# Substitutions in an antibody Fv against a Caldilineaceae monooxygenase

The target is an antibiotic biosynthesis monooxygenase from a Caldilineaceae bacterium, and the binder is an antibody Fv. All structures here are predicted, and every outcome comes from comparing computed interfaces, with nothing measured.

Target sequence: MTHARFVYVHLQPDKIDNAIALFRHTILPATQEQTGFQGARLLVDRTSAQGVIVTLWESEAAMHATEASGYLGEQLAKLGELFSAPPTRAAYELAISV

Starting design: VH: QVQLQESGPGLVKPSETLSLTCTVSGGSITDLDYSWGWIRQPPGKGLEWIGSILNKEITFYNPSLKSRVTISVDTSKNQFSLKMNSMTAADTAVYYCARKERLESRFSPGRTFVVFDYWGQGTLVTVSS VL: QSALTQPPSVSGAPGQRVAISCTGSSANVGKRRYIHWYQQLPRTAPKLLIYGSSNRASGVPDRFSGSQSGTSASLVITGLQPEDEADYFCQSSDSGHTYPVFGTGTKVTVL

Folding the sequences together gives this model.
Amino acid sequence: MTHARFVYVHLQPDKIDNAIALFRHTILPATQEQTGFQGARLLVDRTSAQGVIVTLWESEAAMHATEASGYLGEQLAKLGELFSAPPTRAAYELAISV
Amino acid sequence: QVQLQESGPGLVKPSETLSLTCTVSGGSITDLDYSWGWIRQPPGKGLEWIGSILNKEITFYNPSLKSRVTISVDTSKNQFSLKMNSMTAADTAVYYCARKERLESRFSPGRTFVVFDYWGQGTLVTVSS
Amino acid sequence: QSALTQPPSVSGAPGQRVAISCTGSSANVGKRRYIHWYQQLPRTAPKLLIYGSSNRASGVPDRFSGSQSGTSASLVITGLQPEDEADYFCQSSDSGHTYPVFGTGTKVTVL
């Protein structure tokens, strides 16, 4: 069953484009090599400097493996100097997709 | 069509600083789809990545060169530059600038790869007394 | 820094098949890491040839193909032509996925 992880990030206002660039050029290529990866979205609100990293995984086990291995922490560390507050996260079953 | 062209001195004295500039035409250095890199090739040898810059200020450097390399962007001139301190004869090489782009797989829709898709012509830099 | 090992040279007669290997260690490159290939004709800049191990770049003839198994990748040239005489470099990334790593290079000679 496909699962989604939402990572809620709080960016410094002048660092939004840096986060987008890091995601495109370093985080996404590395994430694509993780077992069970099925897709990602980066959503940003430029007014509030809030963002959401959405990743899709073929199973709950595949999603949790990226947390247990330290992979998720490693990727979030790449963005660490861009944060204005620590990120939070939630996970969901993907019930409907179009 | 995007084109990249290196410019700078072809001769540098030992211990001095190399400064090279890459001029980008047919595209914007501020486009978030791309990142920009420097690669060198000693005569008759292989390619060595020097460093890359993303979004004007995020830099990654080859660990073996990091202490003497700076890459920067001048958005008003649509250029990015390489500064390398303490040059020695071992630094004699052709220096290339290049663009990294995200290309989509032809076999797995949505899967993408980041590669050097456009290169400058290269400029030979000789380090000699 | 990780290394990607290639044979220093390979050769073939016109019309023949040559293969170039690119090998990394599992500790440094990863088992499923994608490999890109660049062609460098004499006195020119490198040009992207194959990306993501098997995708041909725009304008690349179908006699060039790439594949990957484990920590090893292969570039194959069939129907070898005189203009294929060049240096060929594979490229991947370091174990942290932060910067590119180039292979040692292979000179292809057309006999």
């Amino acid at each position: 069953m496909t699962h989604a992880r939402f990572v809620y990030v709080h960016l410094q206002p002048d660092k939004i484009d840096n986060a987008i660039a890091l995601f495109r050029h370093t985080i996404l290529p590395a994430t694509q090599e993780q077992t069970g990866f099925q897709g990602a979205r980066l959503l940003v609100d430029r007014t509030s400097a809030q963002g959401v990293i959405v990743t899709l995984w073929e199973s709950e086990a595949a999603m949790h493996a990226t947390e247990a291995s330290g992979y998720l922490g490693e990727q979030l560390a790449k963005l660490g100097e861009l944060f204005s507050a620590p990120p939070t996260r939630a996970a969901y079953e993907l019930a409907i997709s179009v | 069509q995007v084109q990249l062209q290196e410019s700078g001195p072809g001769l540098v004295k030992p211990s001095e600083t190399l400064s090279l500039t890459c001029t980008v035409s047919g595209g914007s250095i501020t486009d978030l789809d791309y990142s920009w890199g420097w690669i060198r090739q000693p005569p008759g040898k292989g390619l060595e990545w020097i460093g890359s810059i993303l979004n004007k200020e995020i830099t990654f450097y080859n660990p073996s060169l990091k202490s003497r390399v700076t890459i920067s962007v001048d958005t008003s001139k649509n250029q990015f530059s390489l500064k390398m301190n303490s040059m020695t004869a071992a630094d004699t090489a052709v220096y290339y600038c290049a663009r990294k782009e995200r290309l989509e797989s032809r076999f797995s829709p949505g899967r993408t790869f980041v590669v050097f898709d456009y290169w400058g012509q290269g400029t030979l830099v000789t380090v000699s007394s | 820094q990780s290394a990607l090992t290639q044979p220093p040279s390979v050769s073939g007669a016109p019309g023949q098949r040559v293969a170039i290997s690119c090998t990394g260690s599992s500790a440094n490159v990863g088992k499923r890491r994608y490999i890109h290939w660049y062609q460098q004709l004499p006195r020119t800049a490198p040009k992207l040839l194959i990306y993501g191990s098997s995708n041909r770049a725009s304008g690349v003839p179908d006699r060039f193909s790439g594949s990957q198994s484990g920590t090893s990748a292969s570039l194959v040239i069939t129907g070898l032509q005189p203009e294929d005489e060049a240096d060929y470099f594979c490229q991947s990334s370091d174990s942290g996925h932060t910067y590119p790593v180039f292979g040692t290079g292979t000179k292809v000679t057309v006999l």

Numbering runs sequentially along each chain. Binder positions are labelled heavy or light, and residues without a chain label belong to the target.

The starting design sits along a mostly helical stretch of the target, from K15 to E33. CDR-H2 covers the end around N18 and L22, CDR-H1 meets R24 and H25, and CDR-H3 and the light chain reach Q32 and E33. Each round modifies the working design, the best so far, and substitutions carry forward only where stated.

## Round 1

Heavy D33L, S35T and N55M replace a salt bridge to R24 and hydrogen bonds to H25 and N18. With these in place, the target is predicted to be engaged far worse than by the working design. No reliable pose emerges. Disturbing so many polar contacts may be too much, but no single substitution can be blamed.

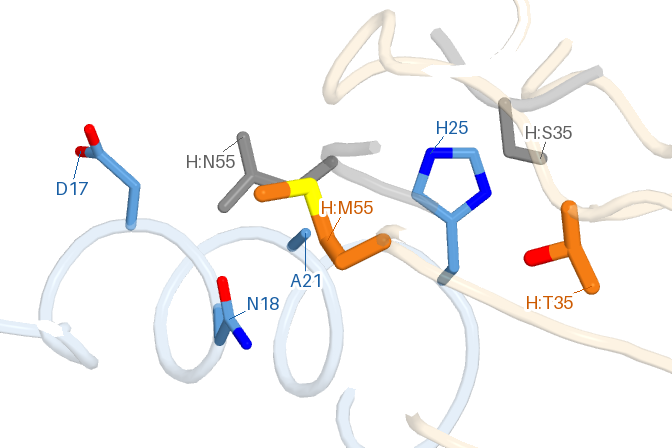
Heavy N55M and S35T near target D17, N18, A21 and H25, with old side chains gray, new ones orange and target residues blue. Each close-up shows one of several predicted models, with close polar atoms joined by dashes; a bond that most other predictions lack is treated as absent in the text.

## Round 2

Heavy S35D changes a serine that lies against H25 and hydrogen-bonds to it. Predicted binding worsens sharply, and the Fv cannot be placed with confidence. Aspartate is larger and charged, so it may fit poorly in a spot that suits a small, neutral residue.

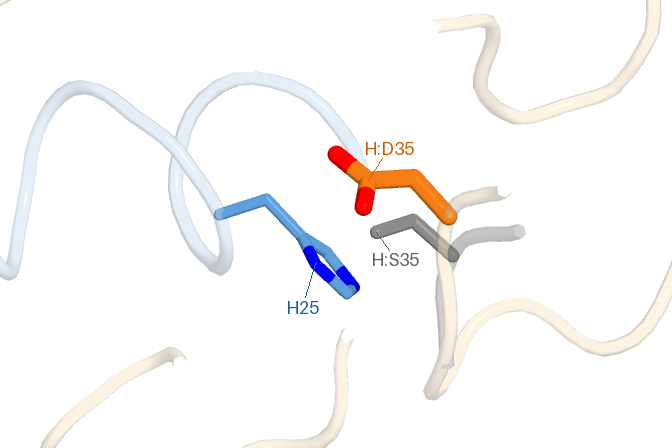
Heavy S35D beside target H25.

## Round 3

Heavy R102M replaces an arginine whose positive charge sits close to that of R24. Honestly, this mutant looks like an improvement in the prediction, and it becomes the working design.

The methionine rests against R24, as heavy D33 now does too, and the light G96 backbone gains a hydrogen bond to K78. Heavy E57 loses its salt bridge to K15. The likely benefit is that repulsion gives way to a flexible, neutral side chain that can lie along the arginine.

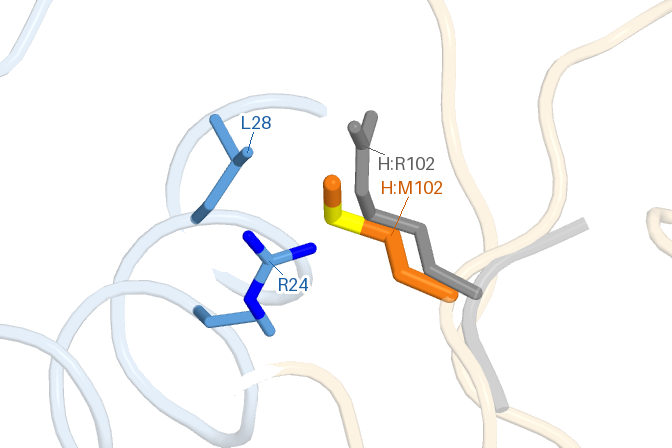
Heavy R102M with target R24 and L28.

## Round 4

Heavy N55L, heavy I58Y and light R32Y come together. The asparagine hydrogen-bonds to N18, the isoleucine touches N18 and L22, and the arginine contacts E33 and hydrogen-bonds to T35. The variant is predicted to associate far less readily than the working design.

All the new side chains reach the target, and heavy Y58 even hydrogen-bonds to N18. However, the original hydrogen bonds go, heavy S35 leaves H25 and heavy F60 leaves L22. The added bulk may shift how the Fv sits.

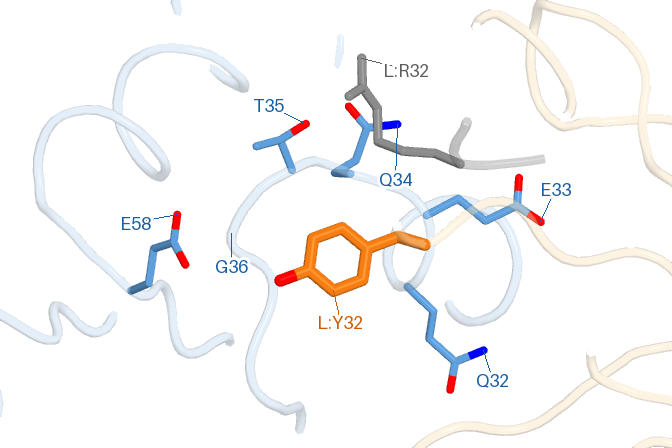
Light R32Y near target Q32, E33, Q34 and T35.

## Round 5

Heavy K100R changes a lysine that grazes H25, and light G96I changes the glycine bonded to K78. Given this pair, the model would expect diminished binding.

The arginine still only grazes H25. The isoleucine has no lasting contact, and neighboring light H97 loses A30 and E33. A branched residue may distort CDR-L3, though its effect is not isolated.

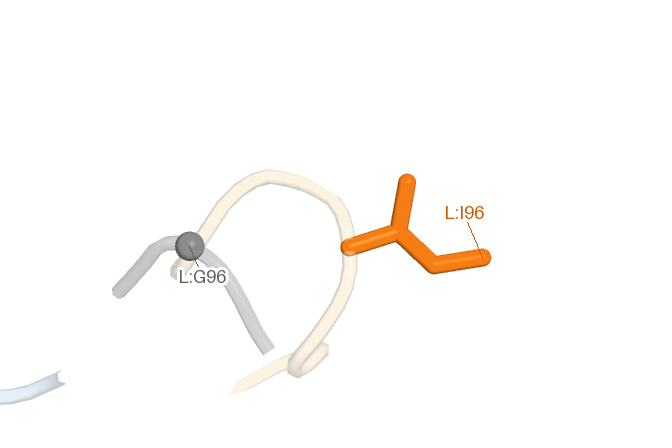
Light G96I, with the old binder laid onto the new pose and no target residue close enough to draw.

## Round 6

Heavy E57Y replaces a hydrogen-bond partner of N18. Light H97W replaces a histidine that lies against P29 and A30 and hydrogen-bonds to E33. Together they probably impair binding severely, as the prediction finds no dependable pose. Either large ring might crowd a site held by a smaller polar group.

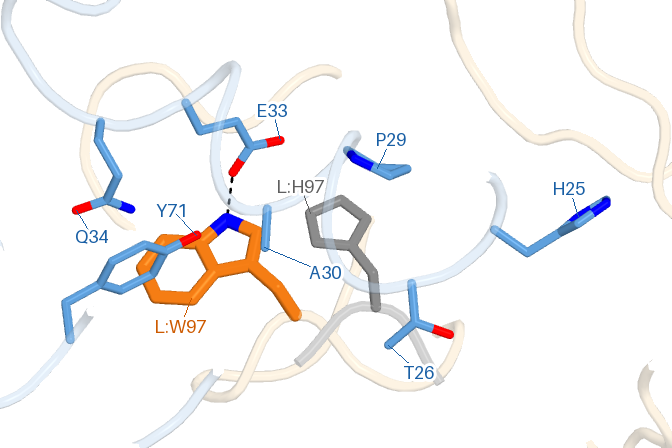
Light H97W among target H25, T26, P29, A30 and E33.

## Round 7

Heavy F60S removes a ring that rests on L22 and T26. With serine in place, the target is predicted to be engaged worse than by the working design. The serine has no stable contact, and heavy E57 regaining its K15 salt bridge does not compensate. Serine is probably too small and polar to cover this patch.

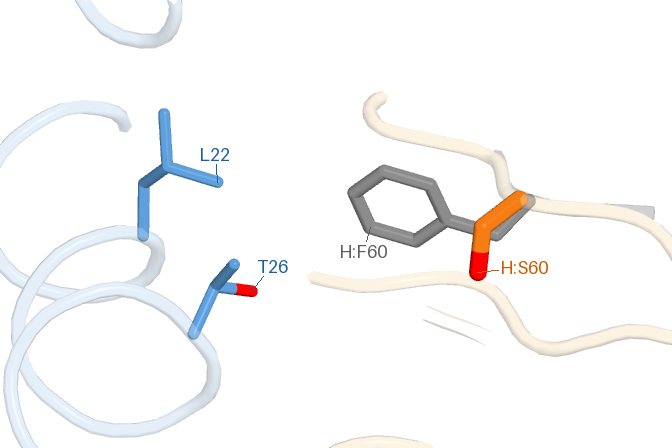
Heavy F60S opposite target L22 and T26.

## Round 8

Heavy F60L changes the same ring, alongside heavy T30S at a position with no regular target contact. Predicted binding improves, and both substitutions carry forward.

The leucine only brushes T26 and the serine stays clear, while light Y34 and light H97 gain backbone hydrogen bonds to E33 and K78, respectively. Leucine may keep hydrophobic cover that serine could not while letting the Fv settle differently, but heavy T30S could also contribute.

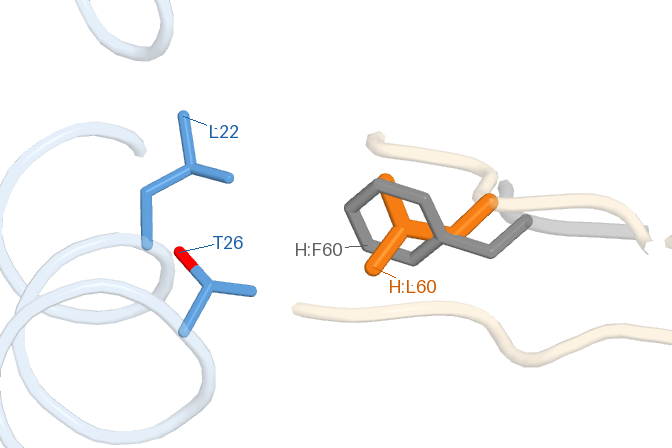
Heavy F60L opposite target L22 and T26.

## Round 9

Heavy V114E replaces a valine touching H25 and P29. It comes with heavy E101T and light P100A, neither at a contact position. The modelled mutant looks like a step forward, and all three are kept.

The glutamate lies against H25 and hydrogen-bonds to it. The backbones of heavy L32 and heavy Y34 also bond to H25, while heavy S35 gives up its hydrogen bond there. This richer polar network is a plausible cause, although the other two substitutions may help by shaping their loops.

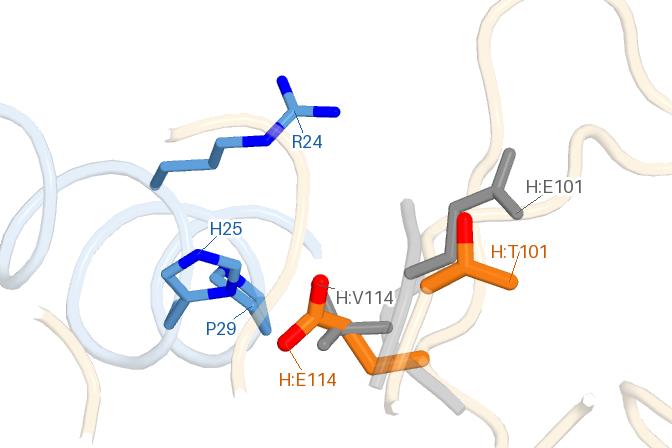
Heavy V114E and E101T near target R24, H25 and P29.

## Round 10

Heavy N55L removes the asparagine that touches D17 and bonds to N18, while heavy R111K changes an arginine skimming Q32 and E33. This variant is predicted to associate far less readily than the working design, and its placement is uncertain. Leucine cannot replace the asparagine's hydrogen bond, which may matter here as in round 4, but neither round tests it alone.

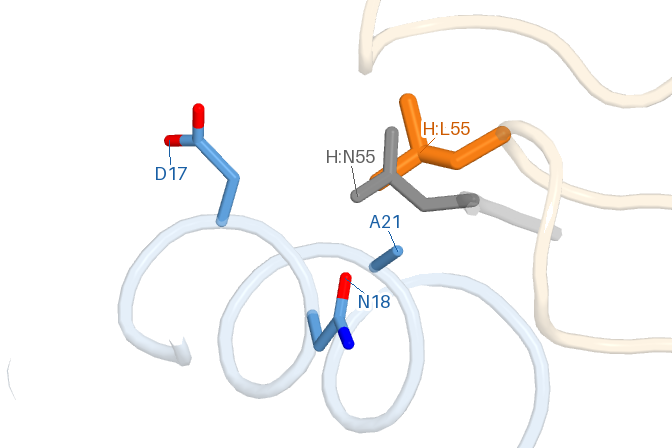
Heavy N55L near target D17, N18 and A21.

## Round 11

Heavy K56S and R111N shorten side chains with marginal contacts, to D14 and N18 and to Q32 and E33, respectively. Light H97A removes the ring that meets P29, A30 and E33. Given these changes, the model would expect greatly diminished binding.

Heavy S56 loses touch and heavy N111 just reaches Q32. Light A97 keeps P29 and A30 but loses E33, although light S93 picks up a hydrogen bond there. The missing histidine is a reasonable suspect among the three.

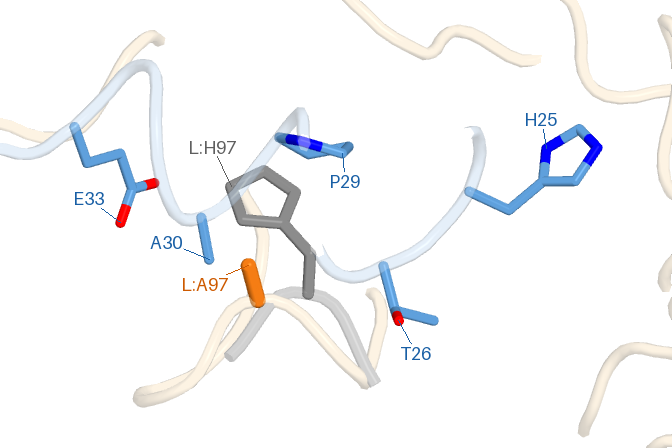
Light H97A near target P29, A30 and E33.

## Round 12

Heavy L103F enlarges a CDR-H3 residue with no persistent target contact. It probably makes no difference to predicted binding, and it is not kept. Heavy R111 settles against Q32, but the phenylalanine stays off the target, which would explain the lack of effect.

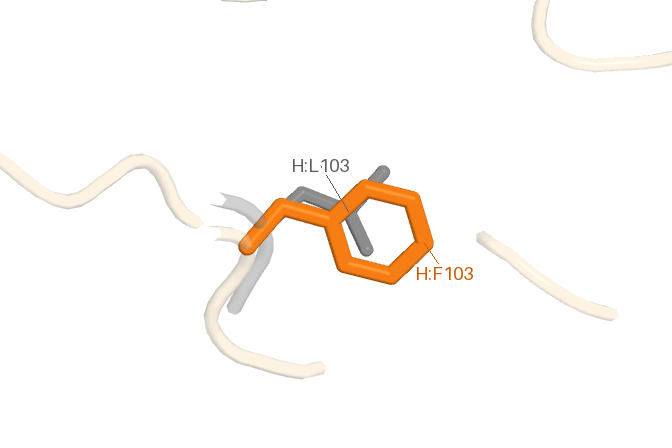
Heavy L103F, with no target residue close enough to draw.

## Round 13

Heavy F107D and light K31F both change residues that lack a consistent target contact. With them in place, the target is predicted to be engaged better than by the working design, and both carry forward.

The aspartate stays clear, the new phenylalanine grazes T35, and heavy R111 rests on Q32. That last contact also appeared in round 12 without benefit, so the contacts do not explain the gain.

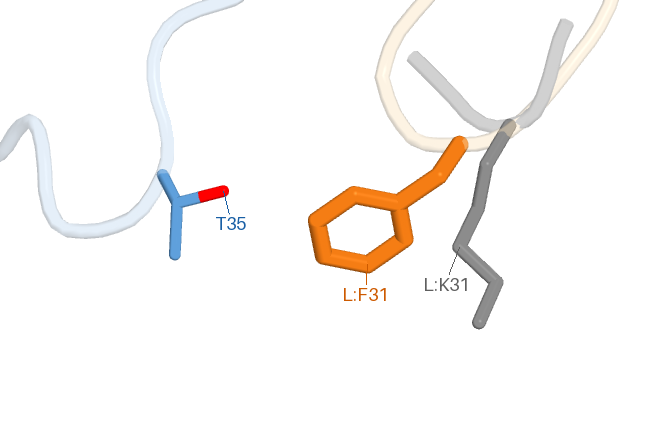
Light K31F near target T35.

## Round 14

Heavy D33G and M102V shrink two residues lying against R24, the aspartate also forming a salt bridge and a backbone hydrogen bond with it. Predicted binding worsens greatly. The glycine only skims R24 and H25, the valine falls out of contact, and heavy Y34 loses its bond to H25. R24 likely suffers from losing both its countercharge and its cover.

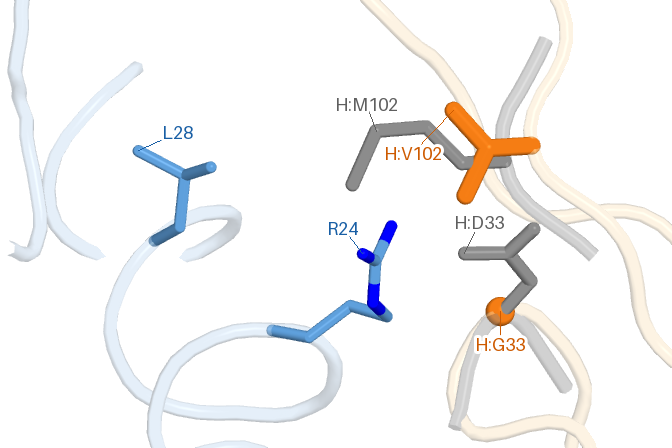
Heavy D33G and M102V with target R24 and L28.

## Round 15

Light S95G, G96Q and T98Q alter CDR-L3. The serine brushes A30 and E33, the glycine backbone bonds to K78, and the threonine brushes T26 and K78. In the prediction, this mutant looks like a large step backward.

Light Q96 adds side-chain hydrogen bonds to E74, Q75 and K78, while its substituted neighbors stay peripheral. Across the interface, heavy L54 loses L22, heavy E57 loses K15 and heavy R111 no longer rests on Q32. The new bonds may come at the cost of the heavy chain's fit.

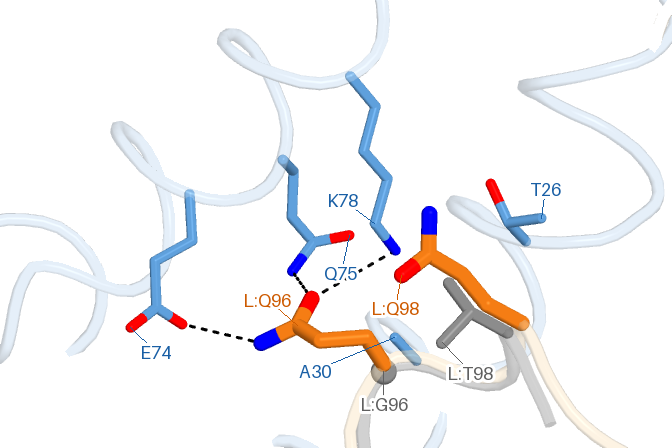
Light G96Q and T98Q near target T26, A30, E74, Q75 and K78.

## Round 16

Heavy R111K, now alone, replaces the arginine resting on Q32. The variant is predicted to associate less readily than the working design. Lysine keeps the charge but hardly reaches Q32, suggesting that arginine's length and flat end matter. The drop is milder than in round 10, hinting that heavy N55L added to that loss, though the working design has since changed.

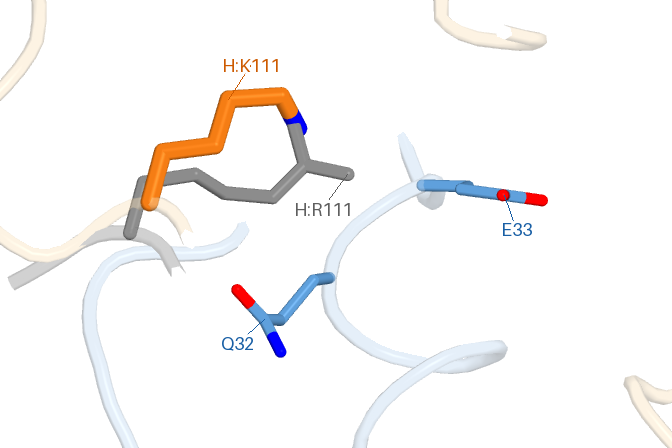
Heavy R111K beside target Q32 and E33.

## Round 17

Heavy D33P, heavy S35G and light G96Y change residues that contact R24, H25 and K78, respectively. Given this set, the model would expect much diminished binding.

The proline touches R24 but cannot form the salt bridge, and the glycine scarcely meets H25. Heavy L32 and heavy Y34 lose their backbone bonds to H25, though the proline gains one. The tyrosine keeps the K78 bond and adds another to E74. Disruption of CDR-H1 plausibly outweighs that addition.

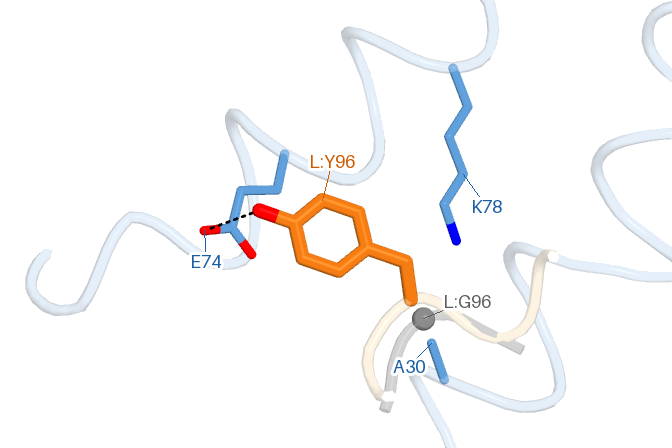
Light G96Y near target A30, E74 and K78.

## Round 18

Heavy D33Q and E57W replace the acids paired with R24 and K15, and light G96Q again changes the glycine at K78. These probably impair predicted binding severely.

Heavy Q33 keeps its contact and backbone bond with R24 but has no charge. Heavy W57 touches N18 without the glutamate's hydrogen bond or salt bridge. Light Q96 again bonds to E74, Q75 and K78, apparently without making up for the lost charge pairs.

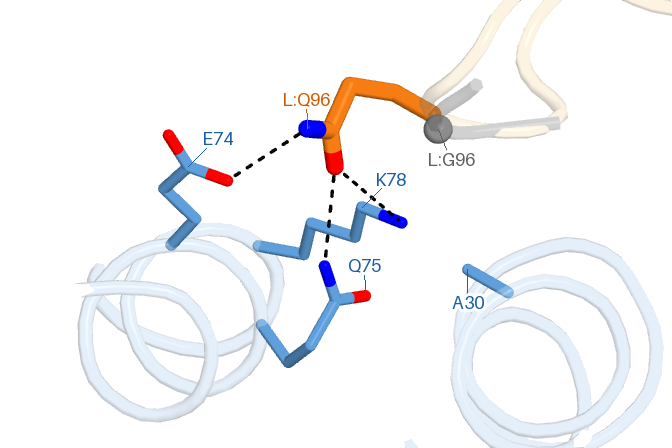
Light G96Q near target A30, E74, Q75 and K78.

## What the predictions favor

The best design is the one from round 13. It carries heavy T30S, F60L, E101T, R102M, F107D and V114E, with light K31F and P100A. It has a confidently modelled interface and is predicted to bind far better than the start.

Final design: VH: QVQLQESGPGLVKPSETLSLTCTVSGGSISDLDYSWGWIRQPPGKGLEWIGSILNKEITLYNPSLKSRVTISVDTSKNQFSLKMNSMTAADTAVYYCARKTMLESRDSPGRTFEVFDYWGQGTLVTVSS VL: QSALTQPPSVSGAPGQRVAISCTGSSANVGFRRYIHWYQQLPRTAPKLLIYGSSNRASGVPDRFSGSQSGTSASLVITGLQPEDEADYFCQSSDSGHTYAVFGTGTKVTVL

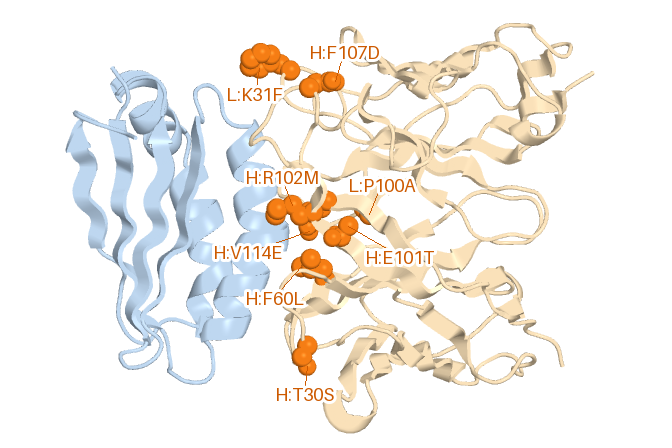
The whole final complex, with the target pale blue, the binder pale orange and side chains that differ from the start as orange spheres.

The predictions favor a binder centered on R24 and H25. R24 suits an acid at heavy 33 and a long, neutral side chain at heavy 102. H25 suits hydrogen-bond partners, supplied by heavy E114 and the CDR-H1 backbone, with a small serine beside it at heavy 35.

Toward N18, the favored residues are polar heavy N55 and E57, with hydrophobic heavy L54 and I58 over L22 and leucine at heavy 60. At the other end, heavy R111 and T112 hold Q32, light H97 covers P29 and A30 and bonds to E33, and light R33 pairs with the charge of E33. Light 96 is best left as glycine, since no variant that enlarged it was predicted to help, whatever contacts it added.

Single substitutions argue against arginine at heavy 102, aspartate at heavy 35, serine at heavy 60 and lysine at heavy 111. On the weaker evidence of combined changes, the predictions also disfavor removing the acid at heavy 33, putting hydrophobic or aromatic residues in place of the polar partners of N18, and replacing light H97.